Engineer: The target is a LysR family transcriptional regulator from Alphaproteobacteria, possibly just one domain of it: MLQHRQLEAFNAVMISGSTVRAAELMGVTQPAVSRLIAELEAAVRFGLFDRVRGRLVPTPEGKLFHREVEASFVGLDRLQNAAASIRDYGTGSIRIASLAAAGTVIVP

The starting binder is a nanobody, numbered sequentially along its chain: EVQLVESGGGQVETGGSLRLSCQASGSIKNIMRMAWFRQRPGKEREFVATIDYSGGSTTYGSSVKGRFTISRDNAKSTVYLQMNSLKPEDTAVYYCYALLSRGESWGQGTQVTVSS

Backbone model:
């Protein structure tokens, strides 16, 4: 099962390029970041990084997965915004429905 | 797509205080964490402090813990670094940093000089 901390650690390493910096940004130790990455790799059953000459290099699978991780964070942000809109007397955010009776109307 | 502008740097005597500010603009909803780094003369850039975007969790580098405080004002999209009990060793260029959901952003840096 994927856990938010694992995805957060993975994102921080992918963006910063360093487990040291990822650890600093997350407020944890470098071994904790490495453990979170290893747990995530076990959960997805593919490698996210290669360890070449002491450097972490993203695998092709890691790059593909990172795009999905970035999308998941956008989705969480959208939920938070929708909740705020609901609290503020507005309707939740809604993208438009097509007209059922029209059949020929295409939403741009 | 996030721009960071630091301010508040300057010269201060040992034992003095300064407050740095970093205002974020642009796609600020993409910010996941904000941080301060610094580069002392002849040294590599080093971590100073970080705060998550909700303003809950803070962490400090060991050389500044207890003396520096990171905080944020959500209404102004601004992160602060309150620096107390300054030492000559704190002389550095201080950089604001943002970790985004997609990418990262660095400020231009602001000089802090602590005189004896």
């Amino acid at each position: 099962m994927l856990q938010h901390r694992q995805l957060e650690a993975f994102n921080a390493v992918m963006i910063s390029g360093s487990t040291v910096r990822a650890a600093e940004l997350m407020g944890v130790t470098q071994p904790a970041v490495s453990r979170l990455i290893a747990e995530l790799e076990a959960a997805v059953r593919f490698g996210l990084f290669d360890r070449v000459r002491g450097r972490l290099v993203p695998t092709p699978e890691g790059k593909l997965f990172h795009r999905e991780v970035e999308a998941s964070f956008v989705g969480l942000d959208r939920l938070q915004n929708a909740a705020a809109s609901i609290r503020d007397y507005g309707t939740g955010s809604i993208r438009i429905a097509s007209l059922a009776a029209a059949g020929t109307v295409i939403v741009p | 797509e996030v721009q960071l502008v630091e301010s508040g740097g300057g010269q201060v005597e040992t034992g003095g205080s300064l407050r740095l500010s970093c205002q974020a603009s642009g796609s600020i909803k993409n910010i996941m964490r904000m941080a301060w780094f610094r580069q002392r003369p002849g040294k590599e850039r080093e971590f100073v402090a970080t705060i998550d975007y909700s303003g809950g969790s803070t962490t400090y580098g060991s050389s500044v813990k207890g003396r520096f405080t990171i905080s944020r004002d959500n209404a102004k999209s601004t992160v602060y670094l309150q620096m107390n009990s300054l030492k000559p060793e704190d002389t550095a260029v201080y950089y604001c940093y943002a970790l985004l959901s997609r990418g990262e952003s660095w400020g231009q840096g602001t000089q802090v000089t602590v005189s004896s």

Analyst: All structures and binding effects here are computed predictions, not measurements.

Engineer: The first trial pairs K29S in the binder's CDR1 with S54K in CDR2. What happens?

Analyst: The pair is predicted to bind better. K29 only grazes the target's D77 and N81, and S29 just brushes D77. S54 has no lasting contact, whereas K54 forms a salt bridge with D77, and the binder's S101 gains a hydrogen bond to that same aspartate. A better-placed positive charge is a plausible explanation, though neither replacement can be credited alone. Both enter the parent sequence.

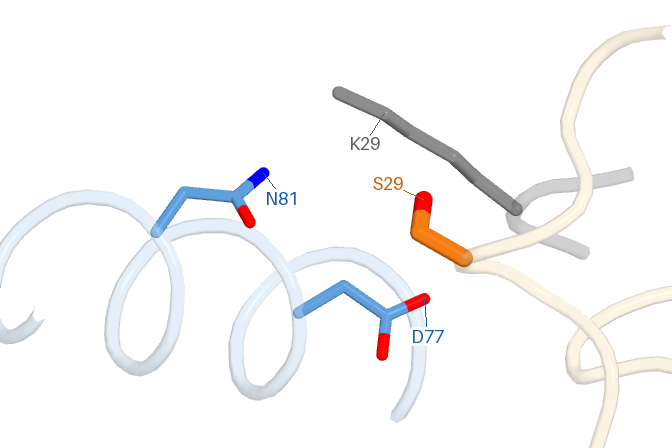
K29S beside the target's D77 and N81, with the old side chain gray, the new one orange and target residues blue. The close-ups each come from a single predicted structure, whose polar contacts are dashed; the description keeps to bonds found in a majority of the models.

Engineer: What about Y97L, at the base of CDR3?

Analyst: It is predicted to bind far worse. Y97 rests against the target's L25, and with leucine the model finds no reliable binding arrangement. Leucine is hydrophobic too, but probably lacks the reach and flat face of the ring. Tyrosine stays.

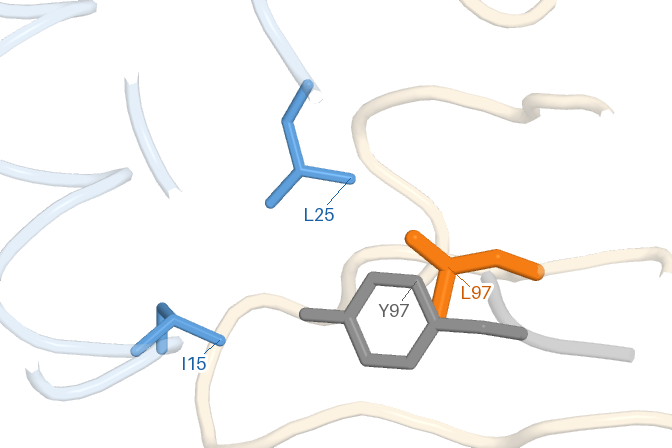
Y97L with the target's I15 and L25.

Engineer: And S101D together with G103T, both in CDR3?

Analyst: The predicted effect is strongly negative, so neither is kept. S101 touches the target's F73 and hydrogen bonds to D77, while G103 lies at the fringe of I15 and E70. The variant has no dependable modelled complex. Aspartate could repel D77, or threonine could restrict the loop, but this trial cannot separate the two.

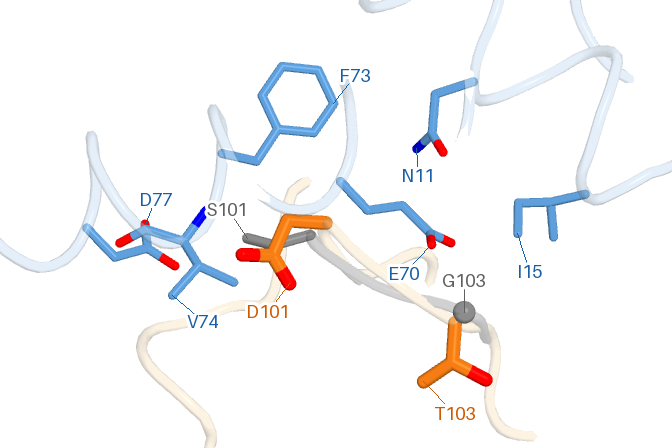
S101D and G103T laid onto the parent's pose, with the target's N11, I15, E70, F73, V74 and D77.

Engineer: How does L99G in CDR3 fare?

Analyst: It is much less likely to bind, by the model. L99 makes a hydrophobic contact with the target's I15, and the glycine variant cannot be placed with confidence. Removing the side chain presumably leaves a gap and loosens the loop. The parent sequence keeps leucine.

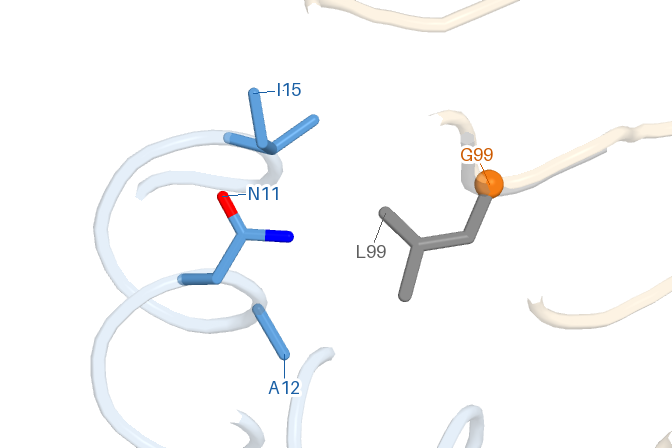
L99G laid onto the parent's pose, with the target's N11, A12 and I15.

Engineer: What does M34T in CDR1 do?

Analyst: Predicted binding is about the same. Neither methionine nor threonine holds a contact with the target. Elsewhere, the binder's R33 stops packing against the target's L25, and S101 loses its hydrogen bond to D77, so those contacts may matter little. The replacement is not carried forward.

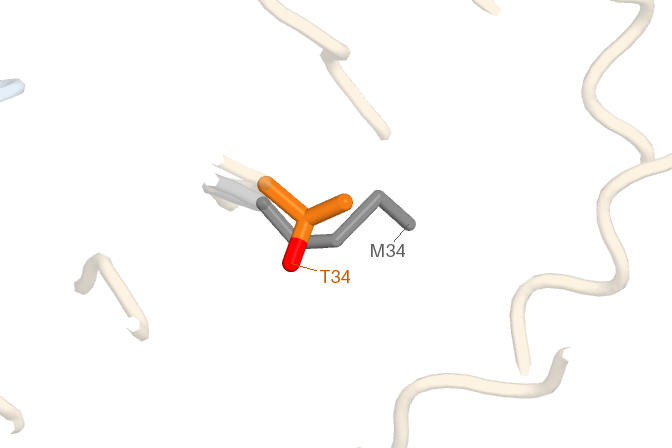
M34T, with no target residue near enough to be drawn.

Engineer: Next is S101F in CDR3.

Analyst: This is expected to be a stronger binder. Serine touches the target's F73 and hydrogen bonds to D77. Phenylalanine gives up that bond but lies against F73, V74 and D77. Covering more of this largely hydrophobic stretch of helix seems to be worth more than the small polar contact. F101 joins the parent sequence.

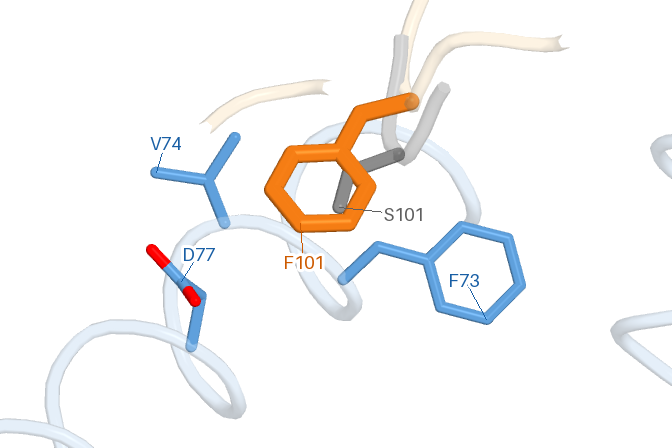
S101F with the target's F73, V74 and D77.

Engineer: And its neighbor, with R102P?

Analyst: That is predicted to bind much worse. R102 lies against the target's E70, while the proline variant yields no trustworthy complex. Proline removes a long, positive side chain beside an acidic residue and also constrains the backbone, and either could be responsible. Arginine remains.

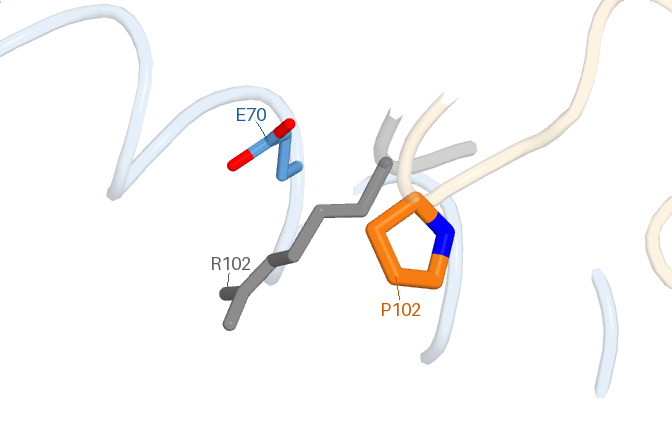
R102P with the target's E70.

Engineer: What comes of R33Y in CDR1?

Analyst: The predicted effect is positive. Arginine packs against the target's L25 and M26 and hydrogen bonds to the L25 backbone. Tyrosine keeps the packing and hydrogen bonds to the target's R5 and E8 instead. The binder's M32 also gains contact with E8, and L99 with L25. Tyrosine likely suits this mixed surface by offering a ring to the hydrophobic residues and a hydroxyl to the charged ones. Y33 goes into the parent sequence.

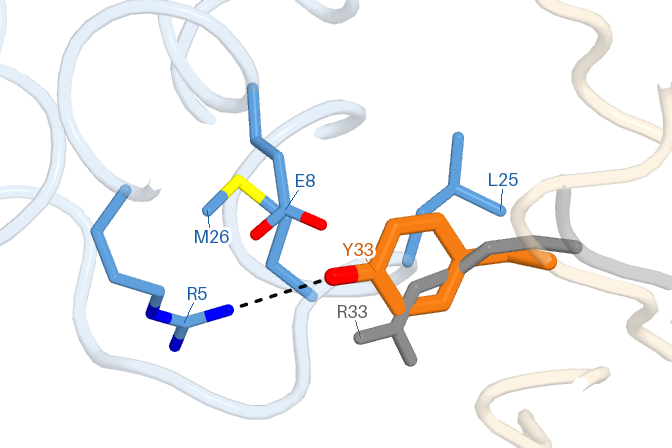
R33Y with the target's R5, E8, L25 and M26.

Engineer: How about T50I in CDR2?

Analyst: It is expected to be a far weaker binder. In the current parent, T50 both packs against the target's L25 and hydrogen bonds to its backbone. With isoleucine, no convincing arrangement emerges. It is branched like threonine but larger and without a hydroxyl, so it may crowd the site while leaving a backbone group unpaired. Threonine is retained.

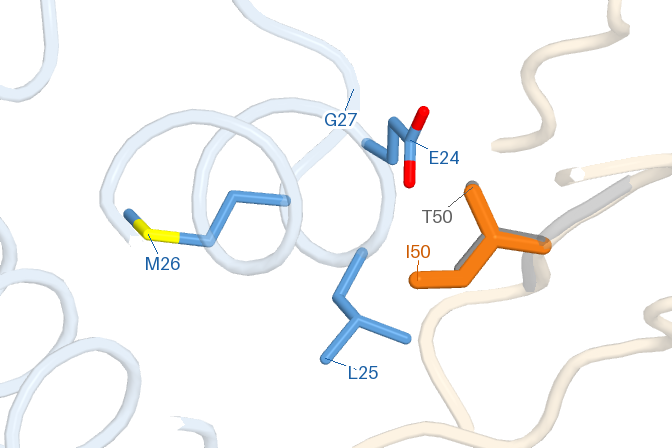
T50I laid onto the parent's pose, with the target's E24, L25, M26 and G27.

Engineer: What is the effect of Y97F in CDR3?

Analyst: It is predicted to bind worse. Both rings pack against the target's L25, so the contacts do not explain the drop. Phenylalanine does preserve a modelled complex where leucine did not, suggesting that the ring matters and the hydroxyl adds something further. Y97 stays.

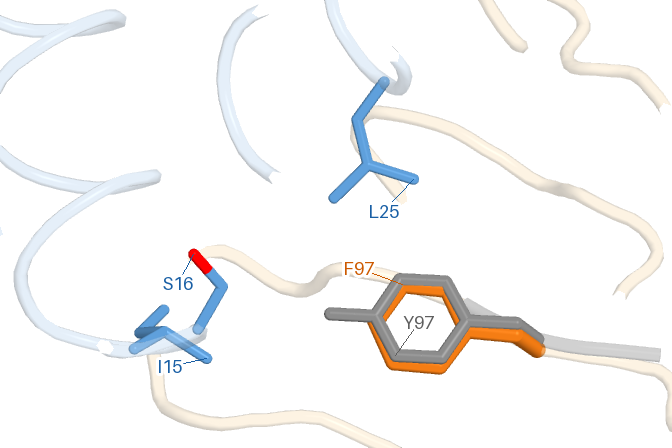
Y97F with the target's I15, S16 and L25.

Engineer: And E104W, toward the end of CDR3?

Analyst: By the model, it is far less likely to bind. E104 leans on the target's I15, and the tryptophan variant has no reliable placement. A large ring might seem a good partner for isoleucine, but its bulk or the lost charge may disturb the loop. The parent sequence is unchanged.

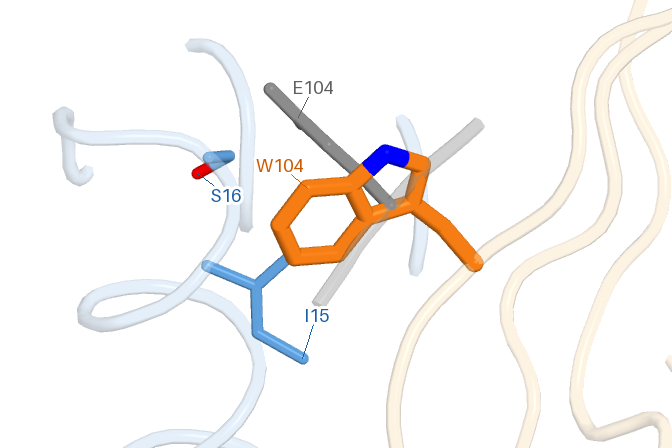
E104W with the target's I15 and S16.

Engineer: The next trial combines S29G in CDR1 with L99W in CDR3.

Analyst: The combination is predicted to bind far worse and is dropped. S29 only brushes the target's D77, whereas L99 now nestles among A12, I15 and L25. The model cannot confidently position the variant. Tryptophan overfilling the leucine's space is a reasonable suspicion, but this trial alone cannot assign the blame.

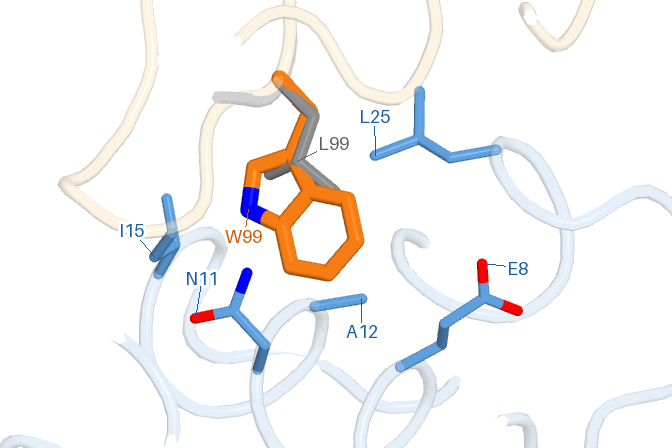
L99W laid onto the parent's pose, with the target's E8, N11, A12, I15 and L25.

Engineer: What happens with R102Y in CDR3?

Analyst: The predicted effect is negative. In the current parent, R102 packs against the target's E70 and forms a salt bridge with it. Tyrosine keeps only the packing. That points to a role for the positive charge, with proline's larger penalty perhaps reflecting lost packing and backbone strain as well. R102 is kept.

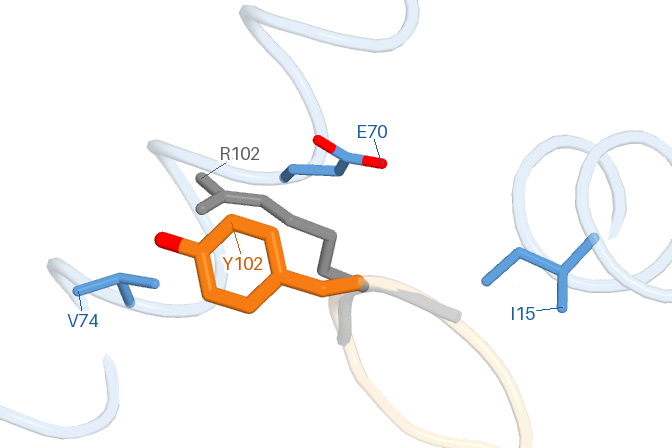
R102Y with the target's I15, E70 and V74.

Engineer: What about Y33P in CDR1?

Analyst: This variant is expected to be a much weaker binder. Proline still touches the target's L25 but loses M26 and the hydrogen bonds to R5 and E8. The binder's K54 loses its salt bridge with D77, and F101 trades the target's V74 and D77 for N11 and E70. A new salt bridge from the binder's E104 to the target's R21 does not compensate. The interface appears to shift without a long side chain at 33, so tyrosine remains.

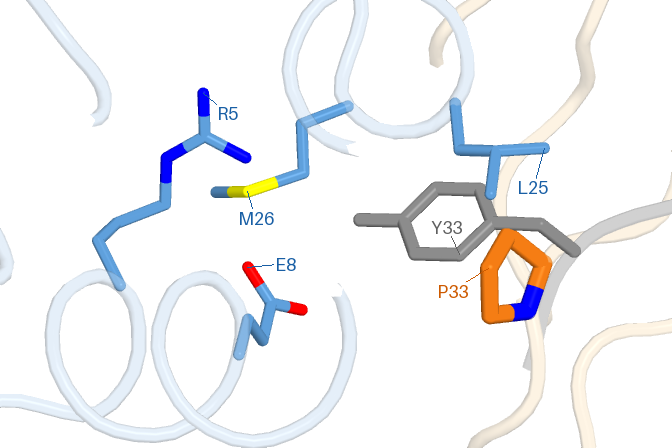
Y33P with the target's R5, E8, L25 and M26.

Engineer: How does E104L in CDR3 compare with the parent sequence?

Analyst: It is predicted to bind much worse and is set aside. Glutamate's contact with the target's I15 again gives way to an uncertain complex. Leucine is far smaller than tryptophan, so bulk alone is unlikely to explain both results. Glutamate's charge or polarity may matter, although its contact with I15 does not show why.

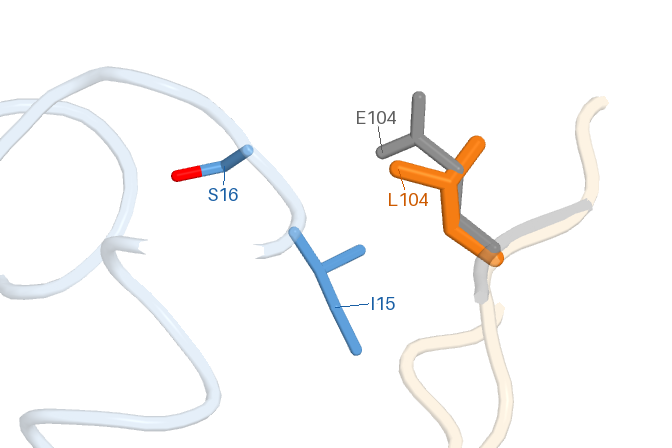
E104L laid onto the parent's pose, with the target's I15 and S16.

Engineer: And S29G by itself, in CDR1?

Analyst: The predicted effect is roughly neutral. Serine and glycine both just skim the target's D77, and serine is kept. This suggests that L99W caused the large drop when the two were combined.

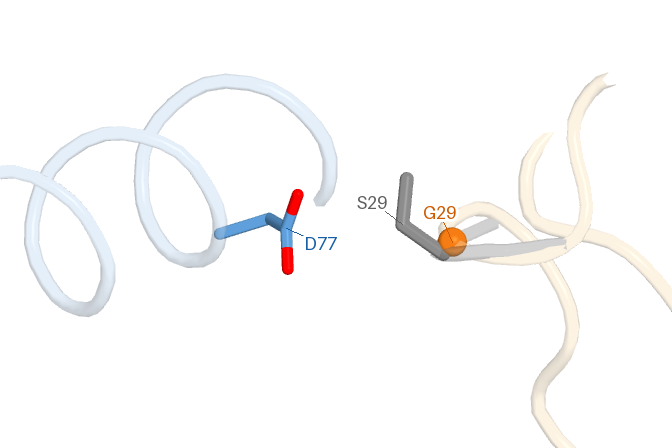
S29G with the target's D77.

Engineer: What does G103K in CDR3 do?

Analyst: It is less likely to bind, by the model. Glycine and lysine each make only marginal contact with the target's I15, so the contacts offer no explanation. The loop may prefer glycine's backbone freedom, which would also fit the earlier pair containing G103T. Glycine stays.

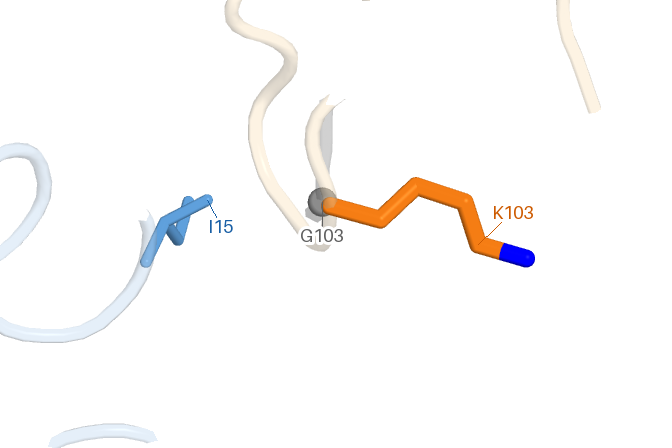
G103K with the target's I15.

Engineer: Which design comes out best overall?

Analyst: The one carrying K29S, R33Y, S54K and S101F. It is predicted to bind far better than the starting nanobody, with a confidently modelled interface.

Its sequence is: EVQLVESGGGQVETGGSLRLSCQASGSISNIMYMAWFRQRPGKEREFVATIDYKGGSTTYGSSVKGRFTISRDNAKSTVYLQMNSLKPEDTAVYYCYALLFRGESWGQGTQVTVSS

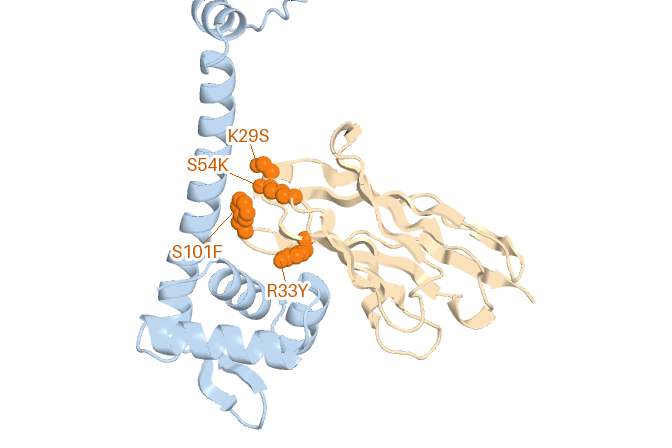
The final complex, with the target pale blue, the binder pale orange and side chains that differ from the start as orange spheres.

Engineer: So what does this target want from a binder?

Analyst: The predictions favor close coverage of its hydrophobic helical surfaces, with polar partners alongside. Around the target's A12, I15, L25 and M26, they favor tyrosine at binder position 97, leucine at 99, threonine at 50 for its bond to the L25 backbone, and tyrosine at 33 to reach R5 and E8. The binder's framework residues F37 and F47 extend this face over the target's R21, L25 and E24, though neither is varied.

On the target's F73 and V74, they favor an aromatic ring at binder position 101, with M32 also touching F73, while the backbone of 100 and 101 hydrogen bonds to the target's N11. The target's acidic E70 suits arginine at 102, and D77 pairs with lysine at 54, although that replacement is only assessed alongside K29S. Binder positions 29 and 34 tolerate the small residues tried.

The predictions disfavor proline at binder positions 33 and 102, losing the hydroxyl at 50 or 97, and glycine or probably tryptophan at 99. They also argue against lysine for G103 and hydrophobic replacements for E104, even with the target's I15 close by.